# A nanobody against a bacterial DNA-binding domain

A single phenylalanine, set in a helix, is the only aromatic residue in a site otherwise built from charged, polar and aliphatic residues and a few glycines. The site belongs to a bacterial methylated-DNA-[protein]-cysteine S-methyltransferase DNA binding domain-containing protein, and the sequence here may be one domain of it. All structures and binding effects below come from prediction, with no laboratory measurement behind them.

Target: MKHVKDKYRGKTVYFHVLAELVRAAQYRGSTTYQDIAMIIGLPASGSHMGRETGQILGEISEDEVAADRPMLSSVAVGINGKPGSGFFSLARDLGLLQAGEDEVGFWQRQREGAYQAWKRPLPTTTKTAELIDKE

Starting nanobody (VHH): EVQLVESGGGTVQPGGSLRLSCEVSGTISYNSIMGWDRQAPGKQRELVATITYDGYIKYADSVKGRFAISRDKDKNTVYLEMNNLKPEDTAVYYCDVSRISGRDFRRRTSWGQGTQVTVSS

This is the structural model for those sequences.
């Protein structure tokens, strides 16, 4: 059973937000709900912004979990530097966050997992580097 | 999809120790939960211990302080160290792995065939 409605899946904006999350993960950083709101064309604050950013982050994270990757929304935070309650609610619904488990510890492990899943590959050989130099 | 092979069971005196191993073939992912259940004759199967991919551990009250679950990520193996064993620990012990796969978001569990643990004098 799906836990999140299909509102943004398959639309260009989904991929714009996905790209922002992946960028943050690749550099072991974070993005903000405000930046995501701007990507989807909403004001940086307000209840409508909160609902829509939560919706698209939920859809993306649900898809990532189904693909055997951590919740990518773990790299998105509010002004306080922490994920919103929607992150933890979805994590419980998906059976990832166990009853009695520390939420902050869970979040930090999900975020580290996302960093690992999306880190860029290292250069393979010296021969490859030499070839690039000659071009 | 996932295949599980338990080993390490046997007969031991009360107060003794055993270490169960579970070799997991197939994918263990970030949404996986690994664990051990047991079933004594004439009783319902009960949860003994679980460990999430991230390492969050839970134990049944009856085994806390005596049993330790762990995993070796490199060998794709889950362990159950059982100490201070009691006659009531006698059971068939099953390794299990659950994960969410596919777009239906259902959690599916695989079990091994079980290994017998007998605690008797």
């Amino acid at each position: 059973m799906k836990h999140v409605k299909d509102k943004y899946r398959g639309k260009t904006v989904y991929f714009h937000v996905l790209a922002e999350l992946v960028r943050a993960a690749q550099y072991r950083g974070s993005t903000t709900y405000q930046d995501i709101a701007m990507i989807i064309g909403l004001p940086a604050s307000g209840s409508h912004m909160g609902r829509e950013t939560g919706q698209i982050l939920g859809e993306i994270s649900e898809d990532e979990v189904a693909a055997d990757r951590p919740m990518l929304s773990s790299v998105a935070v509010g002004i306080n530097g922490k994920p919103g309650s929607g992150f933890f609610s979805l994590a419980r619904d998906l059976g990832l966050l166990q009853a009695g488990e520390d939420e902050v510890g869970f979040w930090q492990r999900q975020r580290e997992g996302a960093y690992q899943a999306w880190k860029r590959p290292l250069p393979t050989t010296t021969k490859t580097a030499e070839l690039i130099d000659k071009e | 999809e996932v295949q599980l092979v338990e080993s390490g069971g046997g007969t031991v005196q009360p107060g003794g120790s055993l270490r169960l191993s579970c070799e997991v073939s197939g994918t263990i992912s970030y949404n996986s939960i690994m664990g051990w259940d047991r079933q004594a004759p004439g009783k319902q199967r009960e949860l003994v211990a679980t460990i999430t991919y991230d390492g969050y551990i839970k134990y049944a009250d009856s085994v806390k302080g005596r049993f330790a679950i762990s995993r070796d990520k490199d060998k794709n193996t889950v362990y159950l160290e059982m100490n201070n064993l009691k006659p009531e620990d006698t059971a068939v012990y099953y390794c299990d792995v659950s994960r969410i796969s596919g777009r239906d978001f259902r959690r599916r569990t695989s079990w091994g065939q079980g290994t017998q643990v007998t605690v008797s004098s």

Residues are numbered sequentially along each chain, without an antibody numbering scheme. Each step makes one swap in the nanobody and is compared with the working design, the best one so far.

## The CDR3 loop

Step 1 is p.Arg99Lys in CDR3. The starting nanobody has no reliable placement on the target, so Arg99 has no contacts to describe. The prediction is essentially unchanged. With lysine the placement remains uncertain, so exchanging one positive side chain for another reveals little, and Arg99 stays.

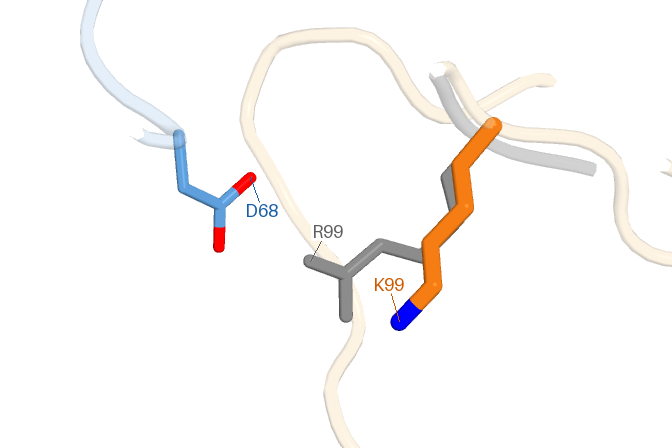
The p.Arg99Lys swap near target Asp68, with the old side chain in gray, the new one in orange and target residues in blue. Only one of the repeated predictions is pictured each time, with dashes for its possible hydrogen bonds; a bond that most other predictions lack is treated as absent in the text.

Step 2, p.Asp104Thr, changes another CDR3 residue with no assignable partner. The modelled interaction gets stronger, and this variant becomes the working design. Thr104 only grazes the target's His3, too little to explain the gain. Removing a negative charge may help the loop settle.

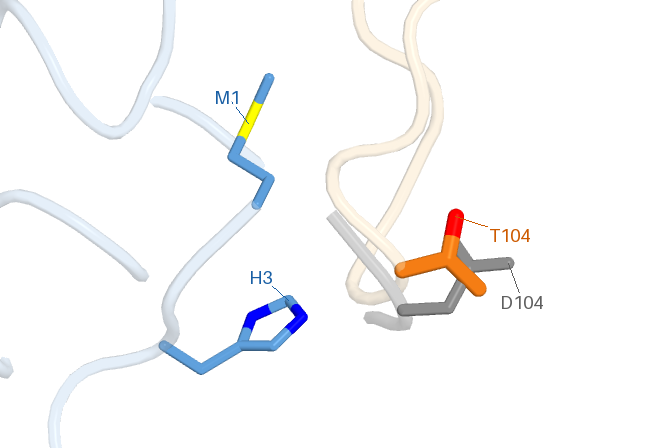
The p.Asp104Thr swap with target Met1 and His3.

Step 3 makes p.Arg107His, where the arginine hydrogen-bonds to the backbone of target Gly95. The variant comes out far behind in the prediction and is dropped. The nanobody no longer docks in a dependable way. Histidine is shorter and mostly neutral, and probably cannot stand in for arginine's long reach to the backbone.

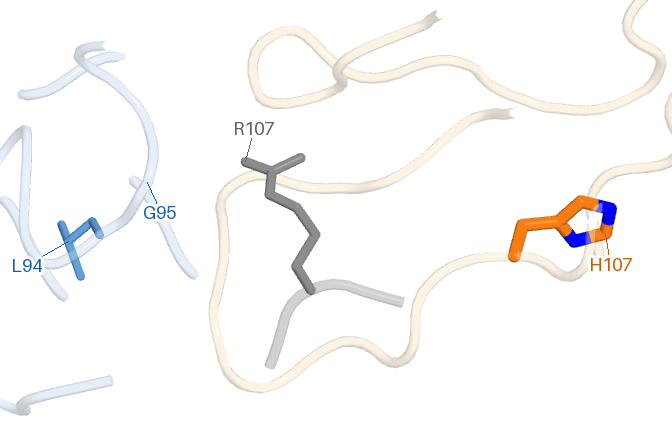
The p.Arg107His variant laid onto the earlier design's pose, with target Leu94 and Gly95.

## CDR2 and CDR1

Step 4 is p.Thr52Arg in CDR2, where threonine has no consistent contact with the target. The swap is expected to enhance affinity greatly, and it is carried forward. Arg52 forms a salt bridge with target Glu101 and a hydrogen bond to the backbone of Leu96. Its length and positive tip apparently serve both partners well enough to outweigh the like charge of target Arg109 nearby. Elsewhere, the nanobody's Asn31 gains hydrogen bonds to Gln110 and the Arg69 backbone, and its Arg103 pairs with Met1, backbone to backbone.

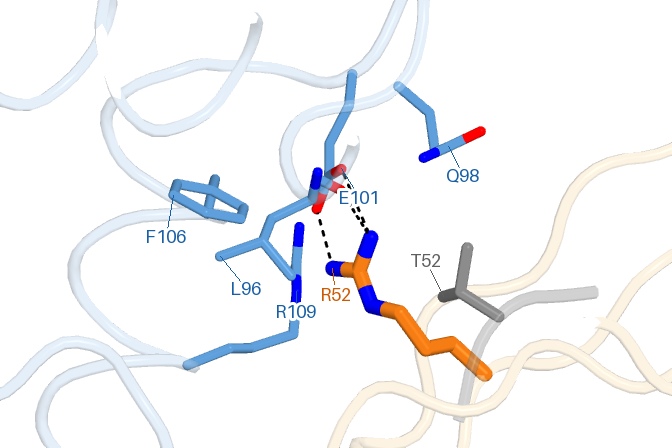
The p.Thr52Arg swap with target Leu96, Gln98, Glu101, Phe106 and Arg109.

Step 5, p.Asn31Ile, replaces the CDR1 asparagine that rests against target Leu96 and hydrogen-bonds to Gln110 and the Arg69 backbone. The modelled interaction gets weaker, so the swap is set aside. Ile31 keeps the Leu96 contact but loses the hydrogen bonds, and a salt bridge between nanobody Asp54 and target Arg109 also goes. A pure hydrocarbon side chain seems to leave a polar need unmet here.

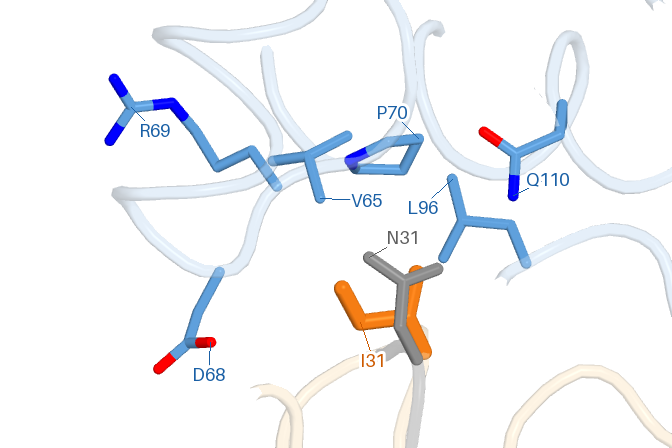
The p.Asn31Ile swap with target Val65, Asp68, Arg69, Pro70, Leu96 and Gln110.

Step 6 applies p.Asp54Ser to the CDR2 aspartate that lies against target Arg109 and forms a salt bridge with it. This is predicted to be very harmful, and Asp54 stays. Serine still touches Arg109 but cannot pair with its charge. Nanobody Arg52 is no longer close to Arg109, and Asn31 loses its bond to Gln110. The aspartate's negative charge plausibly makes it easier for the two arginines to sit near each other.

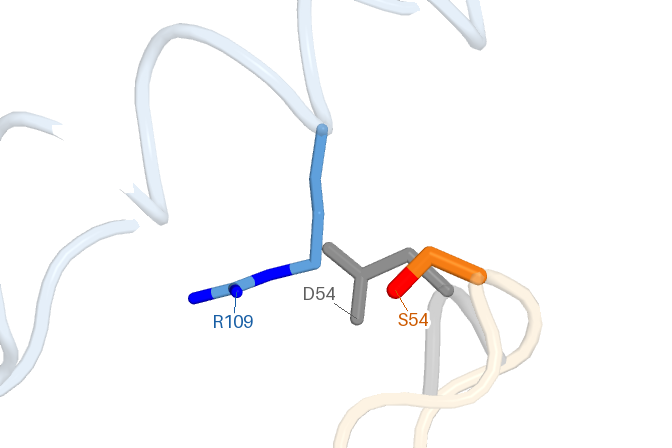
The p.Asp54Ser swap with target Arg109.

Step 7 is p.Arg52Leu, at the arginine that engages target Glu101 and the Leu96 backbone. It is expected to reduce affinity sharply and is not kept. Leu52 merely brushes Arg109, and nanobody Tyr56 loses contact with Gln98. Leucine removes the like-charge pairing, but that seems a poor trade for the salt bridge and hydrogen bond.

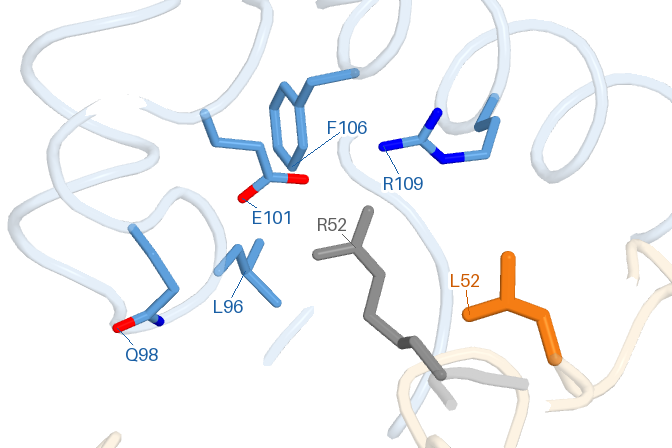
The p.Arg52Leu swap with target Leu96, Gln98, Glu101, Phe106 and Arg109.

Step 8, p.Asn31His, returns to the asparagine that touches target Leu96, Gln110 and the Arg69 backbone. This variant comes out ahead in the prediction and becomes the working design. His31 keeps the backbone hydrogen bond and sits against Val65, Arg69 and Leu96. The Gln110 bond and the Asp54 salt bridge disappear, as they do with isoleucine, so neither looks essential in itself. Histidine's likely advantage is a ring that offers both a broad contact surface and a hydrogen-bonding group.

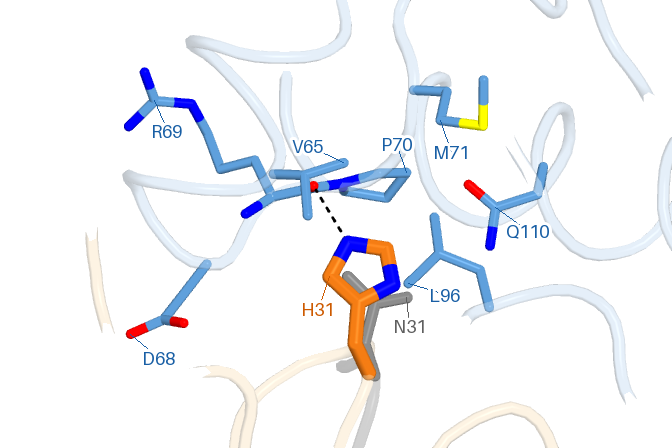
The p.Asn31His swap with target Val65, Asp68, Arg69, Pro70, Met71, Leu96 and Gln110.

## Around the target's Asp68 and Gln98

Step 9 makes p.Ser29Asp in CDR1, where serine lies against target Asp68. The swap is predicted to be harmless but no help, and serine stays. Asp29 keeps the contact despite the matching charge, while nanobody His31 no longer rests against Arg69. The position may be exposed enough for water to soften the repulsion.

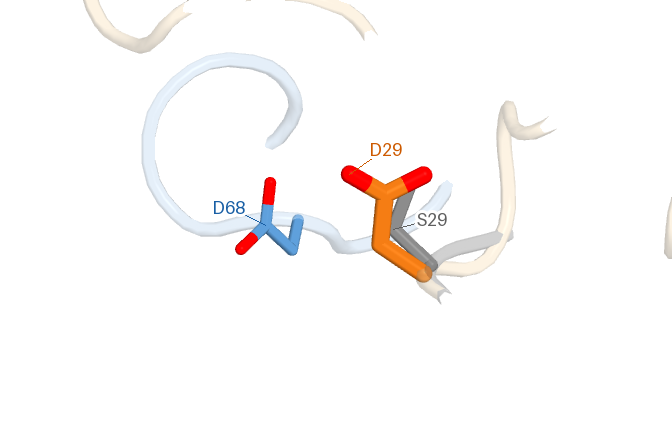
The p.Ser29Asp swap with target Asp68.

Step 10, p.Tyr56Phe, removes the hydroxyl from a CDR2 ring that contacts target Gln98, Glu101 and Arg109. The modelled interaction holds about level, and the working design keeps tyrosine. Phe56 retains Glu101 and Arg109 but loses Gln98, suggesting that the hydroxyl adds little. CDR1 also shifts: Tyr30 takes over the Asp68 contact from Ser29 and adds a backbone hydrogen bond, while His31 eases off Arg69.

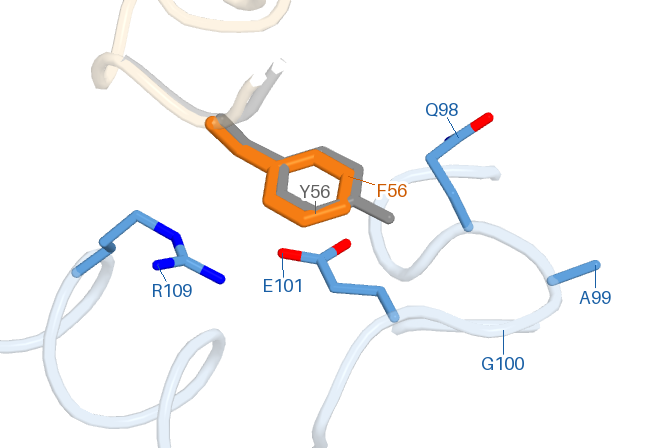
The p.Tyr56Phe swap with target Gln98, Ala99, Gly100, Glu101 and Arg109.

Step 11 is p.Arg107Glu, reversing the charge of the CDR3 residue bonded to the backbone of target Gly95. The variant falls behind in the prediction and is discarded. Glu107 finds no lasting partner, nanobody Phe105 comes away from Glu62 and Val65, and Asp68 again passes from Ser29 to Tyr30. Glutamate cannot donate a hydrogen bond to a backbone carbonyl, which probably loosens this part of CDR3.

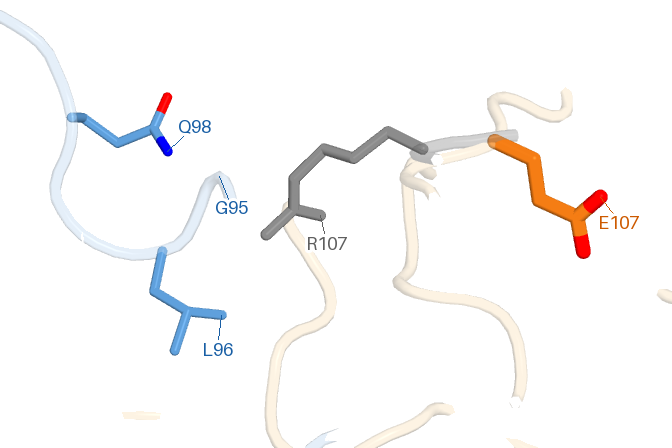
The p.Arg107Glu swap with target Gly95, Leu96 and Gln98.

Step 12, p.Ser29Lys, puts a positive charge in place of the serine touching target Asp68. Predicted affinity is about the same, so the swap is not adopted. Lys29 touches Asp68 without forming a salt bridge, and nanobody Tyr30 gains a contact and a backbone hydrogen bond there. With neither charge making a difference, position 29 looks like a tolerant edge.

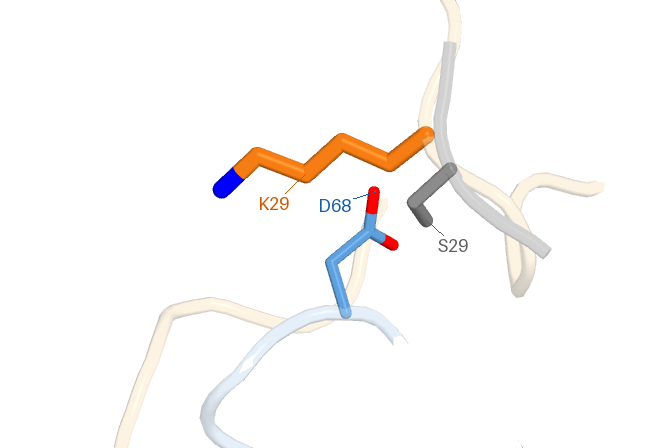
The p.Ser29Lys swap with target Asp68.

## Across the three binding loops

Step 13 makes p.Arg52Tyr, exchanging the partner of target Glu101 and the Leu96 backbone for an aromatic residue. The modelled interaction gets much weaker, and arginine stays. Tyr52 makes only glancing contact with Glu101. Nanobody Asp54 leaves Arg109, and CDR1 shifts as in step 10. Size and a hydroxyl seem to be no substitute for a flexible, positively charged side chain.

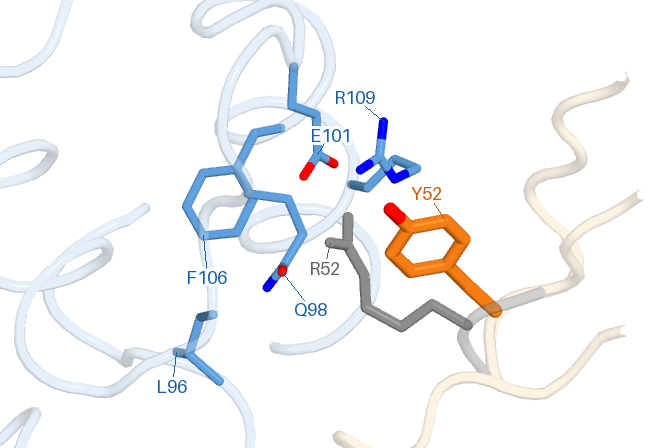
The p.Arg52Tyr swap with target Leu96, Gln98, Glu101, Phe106 and Arg109.

Step 14, p.Arg52Thr, restores the starting residue in place of the arginine bonded to target Glu101 and Leu96. The reversion is expected to reduce affinity and is rejected. Thr52 again has no stable contact, and nanobody Tyr56 loses Gln98. Asp54 regains its salt bridge to Arg109, which may cushion the loss, and Tyr30 replaces Ser29 at Asp68. Arginine thus appears to matter with His31 present too.

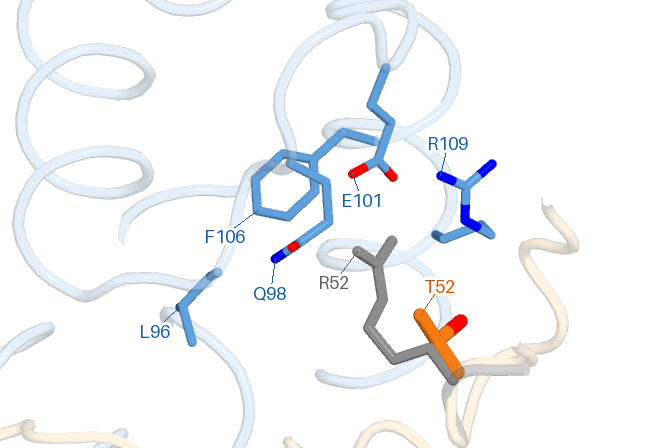
The p.Arg52Thr swap with target Leu96, Gln98, Glu101, Phe106 and Arg109.

Step 15 is p.Gly102His in CDR3, where glycine only skims target Ala66. The prediction comes out about even, and glycine is retained. His102 rests against Ala66 and hydrogen-bonds to its backbone, and nanobody Tyr30 gains a backbone bond to Asp68. However, the contacts of Ser29 with Asp68, His31 with Arg69 and Tyr56 with Gln98 are lost, so gains and losses may cancel.

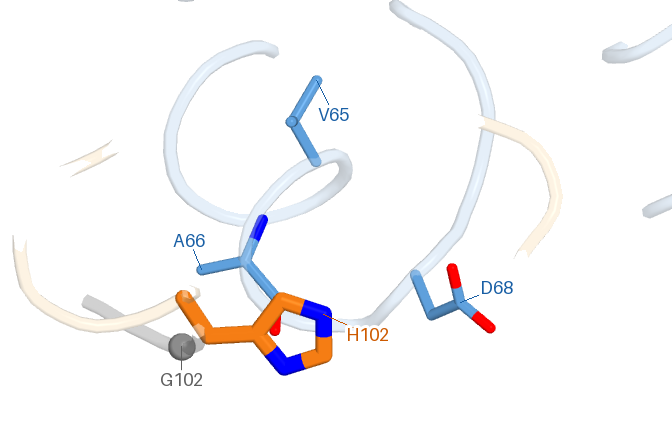
The p.Gly102His swap with target Val65, Ala66 and Asp68.

Step 16 applies p.Asp54Tyr to the aspartate, which now touches target Arg109 without a salt bridge. The swap is predicted to be severely harmful and is dropped. No trustworthy placement of the nanobody remains. The ring may crowd the target's helix, but since the small serine also fares badly, losing the negative charge near Arg109 is the likelier common cause.

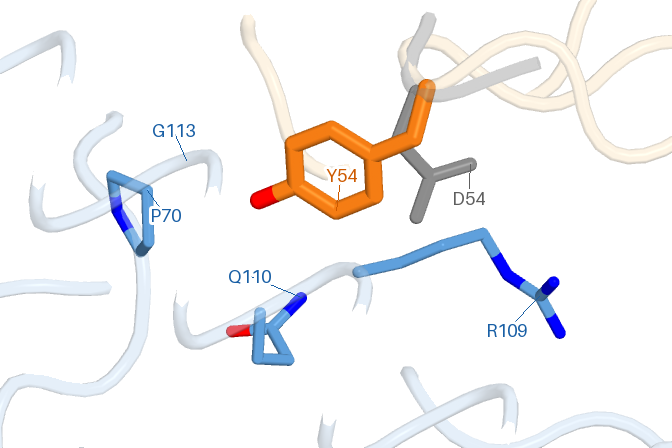
The p.Asp54Tyr variant laid onto the earlier design's pose, with target Pro70, Arg109, Gln110 and Gly113.

Step 17, p.Tyr30Glu, replaces the CDR1 tyrosine lying against target Pro70. The variant comes out far behind in the prediction, so tyrosine stays. Glu30 still touches Pro70 and the Asp54 salt bridge returns, but nanobody Lys58 loses its hydrogen bond to the Ala99 backbone and Arg103 leaves Ala66. Aromatic rings stack well against proline, and a carboxylate is probably a poor replacement that unsettles the wider interface.

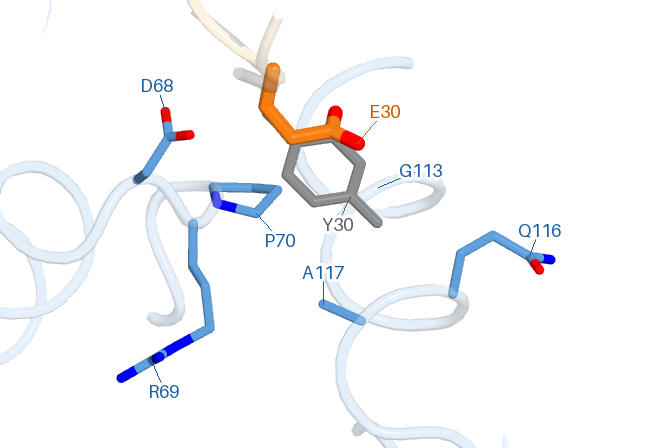
The p.Tyr30Glu swap with target Asp68, Arg69, Pro70, Gly113, Gln116 and Ala117.

Step 18 is p.Arg52Asp, reversing the charge that pairs with target Glu101 beside the Leu96 backbone. The modelled interaction gets far weaker, and the swap is not kept. Asp52 makes neither of arginine's bonds and places a negative charge near Glu101, likely turning attraction into repulsion. Nanobody Tyr56 loses Gln98, and Tyr30 again replaces Ser29 at Asp68.

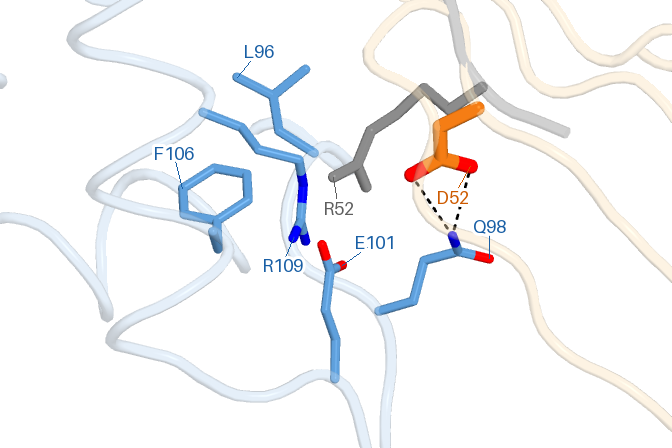
The p.Arg52Asp swap with target Leu96, Gln98, Glu101, Phe106 and Arg109.

## The whole interface

The best design is the one from step 8, carrying p.Asn31His, p.Thr52Arg and p.Asp104Thr. It comes out far ahead of the starting nanobody in the prediction, and its interface is modelled with confidence.

Final nanobody: EVQLVESGGGTVQPGGSLRLSCEVSGTISYHSIMGWDRQAPGKQRELVATIRYDGYIKYADSVKGRFAISRDKDKNTVYLEMNNLKPEDTAVYYCDVSRISGRTFRRRTSWGQGTQVTVSS

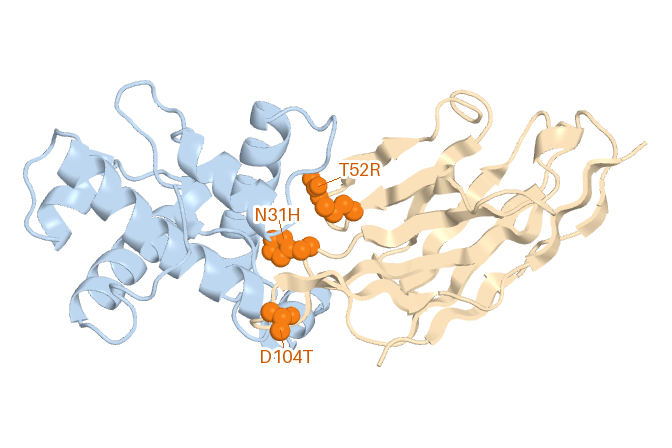
The whole final complex, with the target in pale blue, the nanobody in pale orange and the side chains that differ from the start as orange spheres.

In CDR2, the predictions favor arginine at position 52, reaching target Glu101 and the Leu96 backbone. Leucine, tyrosine, threonine and aspartate all do worse. They also favor aspartate at 54 beside target Arg109, over serine or tyrosine, even when no salt bridge is drawn. Either tyrosine or phenylalanine serves at 56.

In CDR1, they favor tyrosine over glutamate at 30, against target Pro70. At 31 they favor histidine, which can both cover Val65 and Leu96 and bond to the Arg69 backbone. Position 29 accepts either charge without benefit.

In CDR3, they favor arginine at 107 for the target's Gly95 backbone, and threonine over aspartate at 104, for reasons the contacts leave unclear. Histidine at 102 brings no net gain. Nanobody Phe105 covers Glu62, Val65, Ala66 and Leu94, and Arg103 forms a salt bridge with Asp63 despite lying near Arg9. Outside CDR3, Ile33 touches Gln98 and Lys58 bonds to the Ala99 backbone. These four nanobody positions are never varied, so their preferences remain open.

Overall, the predictions favor side chains that can bond to the target's exposed loop backbone, with a positive charge facing Glu101 and a negative one beside Arg109. The swaps to avoid are those that remove these charges, put an acid at nanobody position 30, 52 or 107, or trade a backbone hydrogen bond for hydrophobic contact alone.